# Nanobody variants against endoribonuclease VapD

The target is endoribonuclease VapD from Pseudomonadota, possibly a single domain of it.

Target sequence: MFAIAFDLVVADTTKNHPKGVAQAYADIRNTLTRFGFEWRQGSLYTTDKDDLANLFAAIMALKALPWFPASVRDIRAFKIEHWSDFTTLVKN

Starting nanobody, numbered sequentially along the chain: QLQLVESGGGLVQAGGSMRLSCAASGSIIGYIMGWHRQAPGKQRELVAAIYDGSTFYDDSVKGRFTISRDNTKNTVYLQMNSLKVEDTAVYYCARIDLEEPEKYYWGQGTQVTVSS

Every structure and outcome here comes from a computational prediction, and none has been checked by experiment.

1. We begin with E99R, in the nanobody's CDR3, and the variant ranks far worse than the start. Glu99 forms a salt bridge with the target's Arg34. Arginine would bring a positive charge up against another positive charge, which probably explains why the variant cannot be placed reliably on the target. The start remains the running best.

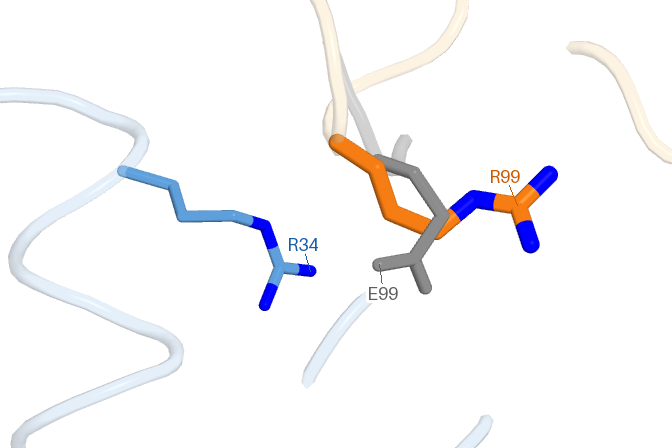
E99R laid onto the earlier pose beside target Arg34, with the old side chain gray, the new one orange and the target blue. These views use one predicted model apiece and draw its polar contacts as dashes; a bond that most other predictions lack is treated as absent in the text.

2. Next door in CDR3, L98Q gives a much lower predicted affinity. Leu98 rests against the target's Ala57, Met60 and Ala61, while its backbone makes a hydrogen bond to Arg34. With glutamine, no dependable binding arrangement emerges. The likely problem is that a polar amide gives up its water and gets little back from this nonpolar stretch of helix.

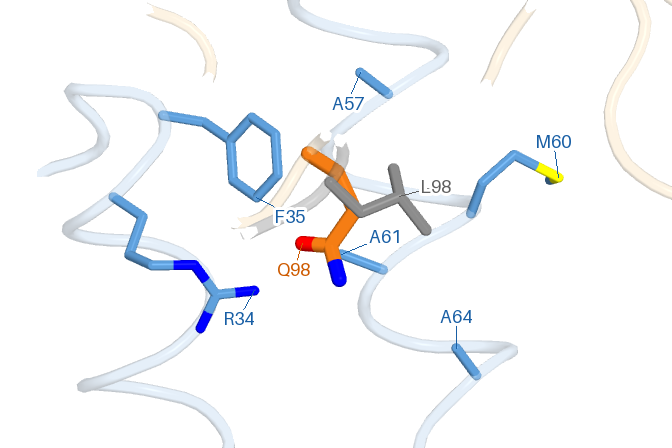
L98Q laid onto the earlier pose, with target Arg34, Ala57, Met60 and Ala61.

3. In CDR1, I32Y is predicted to be strongly deleterious. Ile32 sits against the target's Phe56 and Ala57, and once it becomes tyrosine the nanobody's placement is uncertain. A position this close to a helix may simply lack the room for a long, rigid ring.

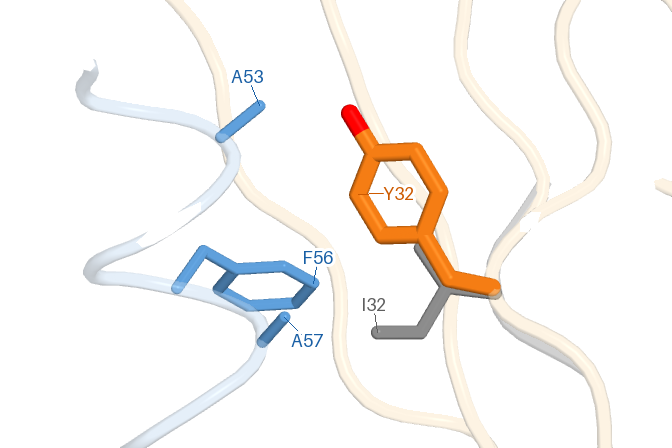
I32Y on the earlier pose, with target Ala53, Phe56 and Ala57.

4. Back in CDR3, P101D makes a far poorer predicted binder. Pro101 lies against the target's Arg34 and Phe35, whereas the aspartate variant yields no convincing complex. You might expect an acid to do well near arginine, but proline offers a nonpolar ring and a constrained backbone, and either could matter more here.

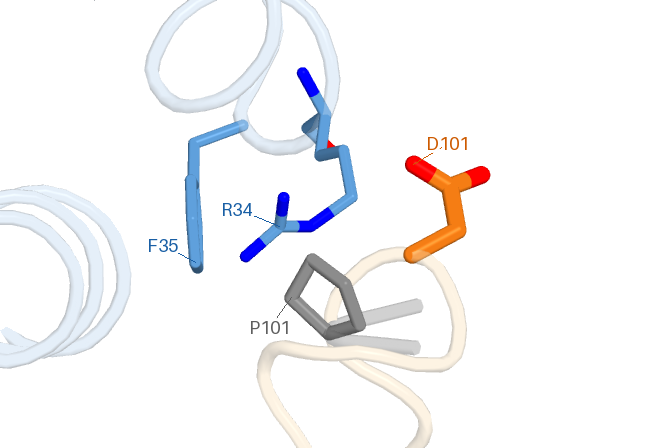
P101D on the earlier pose, with target Arg34 and Phe35.

5. Now take F56I, in CDR2, which ranks better than the start. Both chains have a phenylalanine numbered 56: the nanobody's touches the target's, along with the target's Leu52. Isoleucine keeps both partners, while elsewhere the nanobody's Leu98 loses touch with target Ala61. These contacts do not explain the gain, though a smaller hydrophobic side chain may fit more comfortably. We carry F56I forward in the running best.

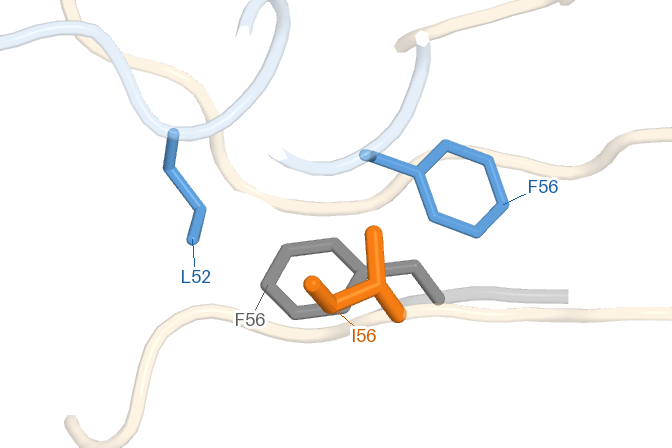
The nanobody's F56I, with target Leu52 and Phe56.

6. On this new background we try P101D again, and predicted affinity is lower than for the running best. Asp101 gives up proline's contacts with target Arg34 and Phe35 and finds no stable replacement. The nanobody's Glu102 now reaches Phe35, but its Tyr104 loses a hydrogen bond to target Asp51 and a contact with Ala53. That suggests a disturbance spreading along the loop, and proline stays.

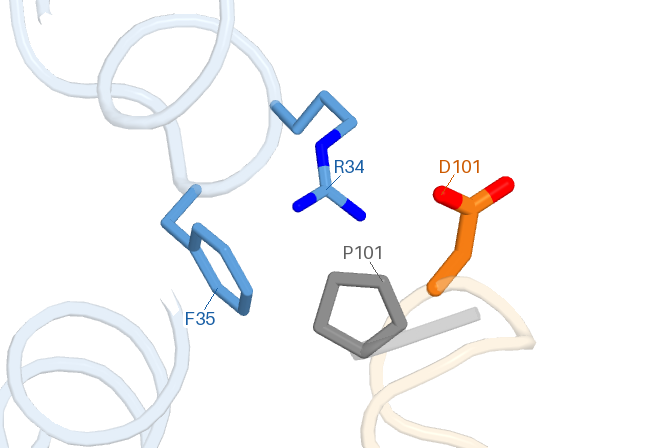
P101D, with target Arg34 and Phe35.

7. Further along CDR3, Y104I is predicted to be neutral. Tyr104 hydrogen-bonds to the target's Asp51 and leans on Ala53, while isoleucine makes no lasting contact. So a visible hydrogen bond can be dispensable, perhaps because water serves these polar groups about as well as they serve each other. The running best keeps tyrosine.

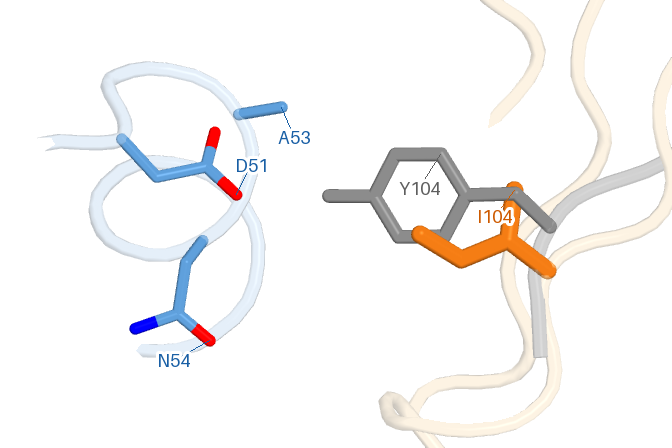
Y104I, with target Asp51, Ala53 and Asn54.

8. With S54L, in CDR2, the design ranks about the same as the running best. Ser54 touches the target's Phe56 and Met60 and hydrogen-bonds to Lys63. Leucine cannot make that bond with its side chain and instead lies against Met60 and Lys63; the nanobody's Tyr104 also comes away from target Ala53. Nonpolar contact plausibly offsets the lost polar one, and the mutation is not kept.

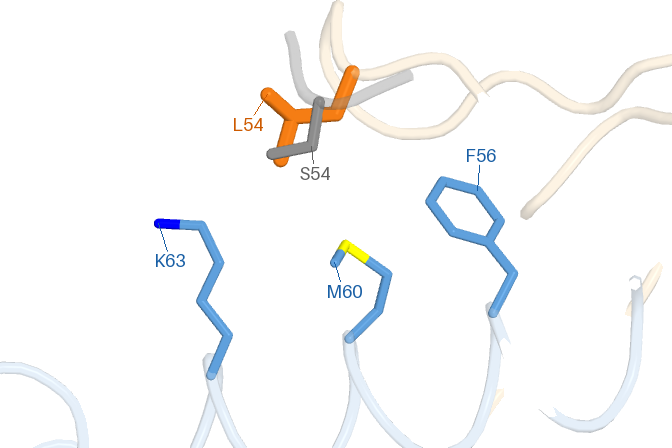
S54L, with target Phe56, Met60 and Lys63.

9. The CDR3 charge reversal E102R leaves predicted affinity essentially unchanged. Glu102 only grazes the target's Lys49, whereas arginine lies against the target's Asn54 and hydrogen-bonds to it. The nanobody's Ile96 also picks up target Ala53. Against that, its Leu98, Pro101 and Tyr104 lose contact with target Met60, Phe35 and Ala53, respectively. Gains and losses appear to cancel, and we stay with Glu102.

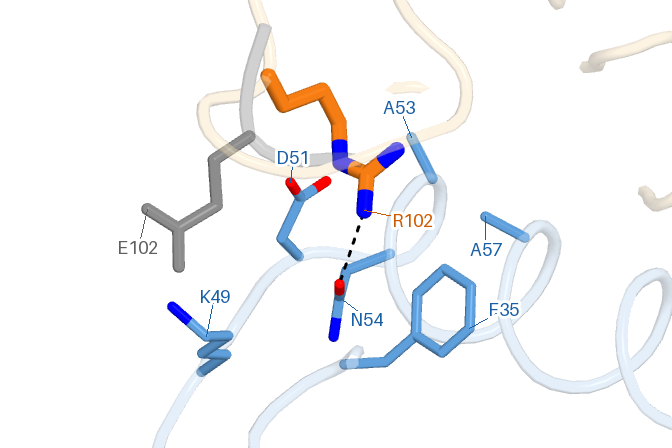
E102R, with target Phe35, Lys49, Ala53 and Asn54.

10. Returning to CDR2, S54N gives a better predicted binder. Asparagine has the same partners as serine, touching the target's Phe56 and Met60 and hydrogen-bonding to Lys63, so the contacts alone do not tell us why. One possibility is that the longer amide reaches the lysine with better geometry, adding bulk without surrendering the bond as leucine does. S54N joins F56I in the running best.

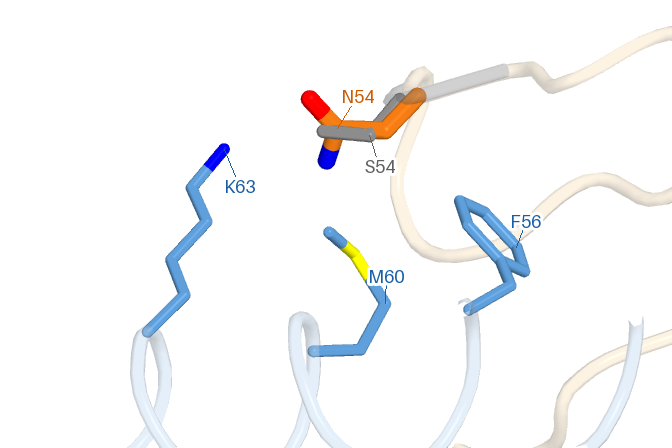
S54N, with target Phe56, Met60 and Lys63.

11. The next step, P101Q in CDR3, ranks worse. Where proline sits against the target's Arg34 and Phe35, glutamine merely brushes Phe35, Lys49, Asp51 and Asn54. The nanobody also loses the backbone hydrogen bond from Leu98 to target Arg34, and the contact between Tyr104 and target Ala53. Since glutamine is uncharged, the fault it shares with aspartate is probably the loss of proline's shape and stiffness.

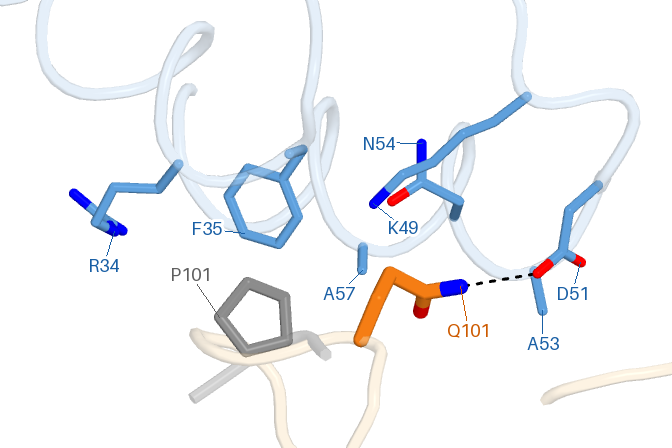
P101Q, with target Arg34, Phe35, Lys49, Asp51 and Asn54.

12. For A49Y, in CDR2, predicted affinity is far lower. Ala49 meets the target's Phe56 with just a methyl group, and the tyrosine variant has no well-defined position on the target. The nanobody's Ile32, Tyr51 and Ile56 gather around that same phenylalanine, so another ring would likely crowd the surfaces apart.

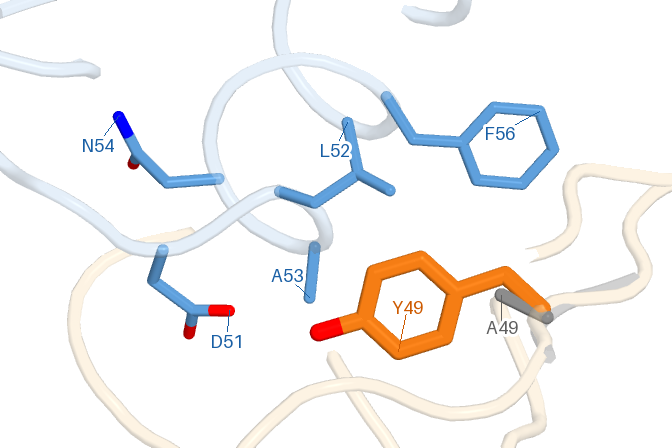
A49Y on the earlier pose, with target Leu52, Ala53 and Phe56.

13. The CDR1 mutation I32V is predicted to be beneficial. Valine is one carbon smaller than isoleucine and still meets the target's Phe56 and Ala57. Elsewhere, the nanobody's Asn54 loses contact with target Phe56, and its Tyr104 with target Ala53. No new contact accounts for the gain, but together with the tyrosine result it suggests a tight space that suits a compact side chain. The running best now carries I32V+S54N+F56I.

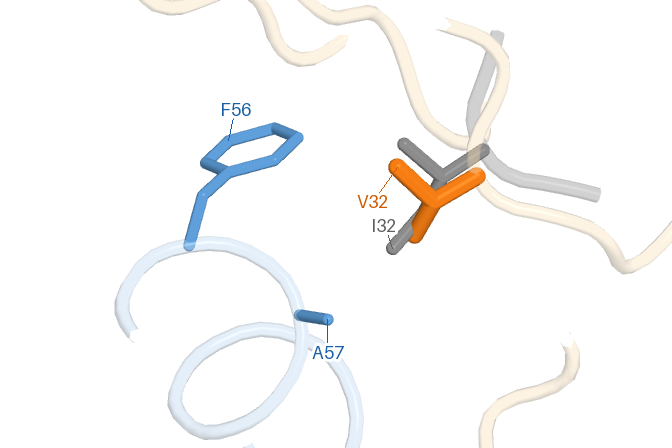
I32V, with target Phe56 and Ala57.

14. Swapping isomers in CDR2 with I56L gives an about equally good predicted binder. Leucine, like isoleucine, contacts the target's Leu52 and Phe56. This hydrophobic patch seems indifferent to where the side chain branches, given the same size and chemistry. Ile56 stays in the nanobody.

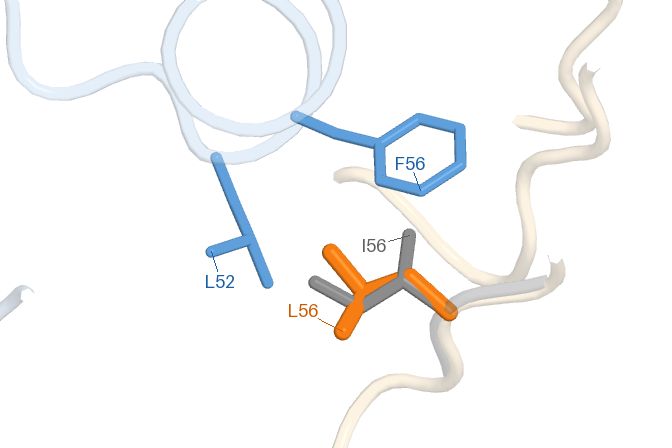
The nanobody's I56L, with target Leu52 and Phe56.

15. Also in CDR2, A49I ranks far worse than the running best. Alanine fits against the target's Phe56, but with isoleucine the complex cannot be modelled with confidence. An aromatic and an aliphatic replacement both carry a large penalty, which points to size as the limit: being hydrophobic is apparently not enough.

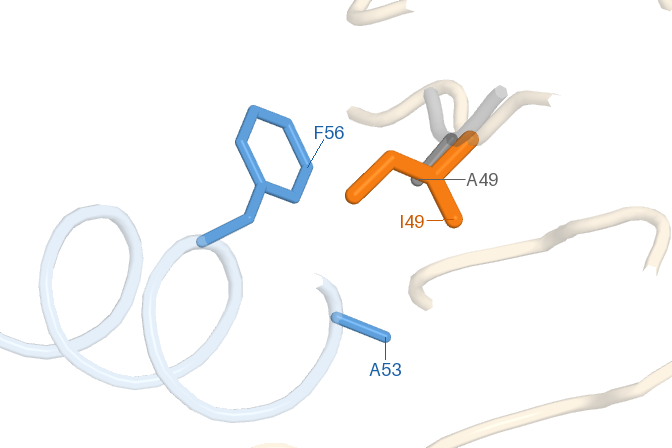
A49I on the earlier pose, with target Ala53 and Phe56.

16. In CDR3, P101R is predicted to be strongly deleterious. Proline's packing against the target's Arg34 and Phe35 gives way to glancing contacts with Thr33, Arg34 and Gly36, and the nanobody's Leu98 loses target Phe35. Removing proline presumably unsettles the loop again, and a positive charge beside Arg34 may add to the cost.

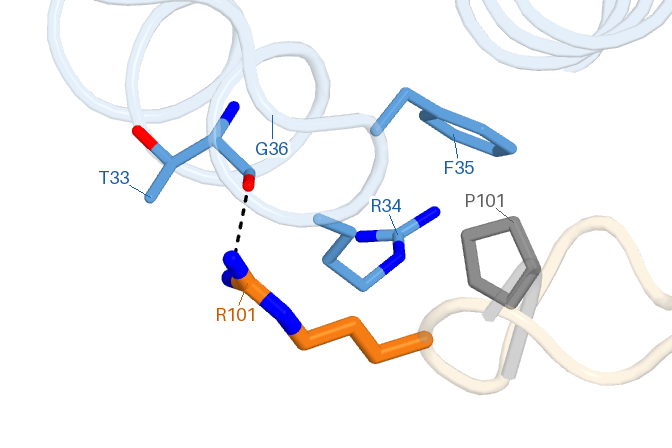
P101R, with target Thr33, Arg34, Phe35 and Gly36.

17. With L98I, in the same loop, predicted affinity is lower. In the running best, Leu98 contacts the target's Phe35, Ala57, Met60 and Ala61. Isoleucine keeps the alanines and the backbone hydrogen bond to Arg34, but loses Phe35 and Met60. Branching nearer the backbone probably leaves it less able to span the patch, so we keep leucine.

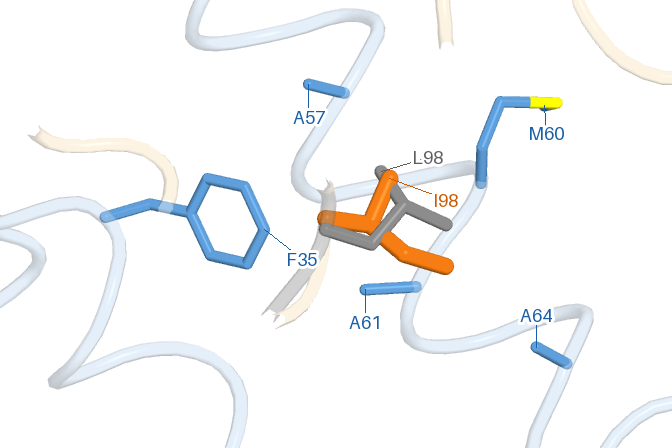
L98I, with target Phe35, Ala57, Met60 and Ala61.

The best design overall is I32V+S54N+F56I. It ranks far better than the start, and its interface is predicted with moderate confidence.

Final sequence: QLQLVESGGGLVQAGGSMRLSCAASGSIIGYVMGWHRQAPGKQRELVAAIYDGNTIYDDSVKGRFTISRDNTKNTVYLQMNSLKVEDTAVYYCARIDLEEPEKYYWGQGTQVTVSS

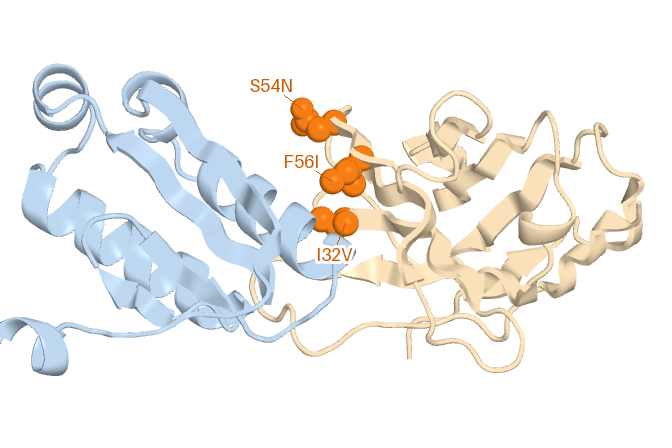
The whole final complex, with the target pale blue, the nanobody pale orange and the side chains that differ from the start as orange spheres.

So what does VapD want from a binder? On this largely helical site, the predictions favor closely fitting hydrophobic side chains around the target's Phe56: alanine at nanobody position 49, valine at 32, and isoleucine or leucine at 56. The nanobody's Leu46 and Tyr51 also lie on this surface, although no step tests them. At position 98 the preference is for leucine, which reaches from the target's Phe35 to Met60.

Around that core, the predictions favor glutamate at nanobody position 99 to pair with target Arg34, asparagine at 54 to hydrogen-bond with target Lys63, and proline at 101, which outranks every replacement tried. The nanobody's positions 102 and 104 look more forgiving, on the evidence of one mutation each.

The changes to avoid in the binder are extra bulk at 32 or 49, a polar or differently branched side chain at 98, a positive charge facing the target's Arg34, and the loss of Pro101. Each predicted gain comes from adjusting a side chain that already touches the target, while keeping its partners.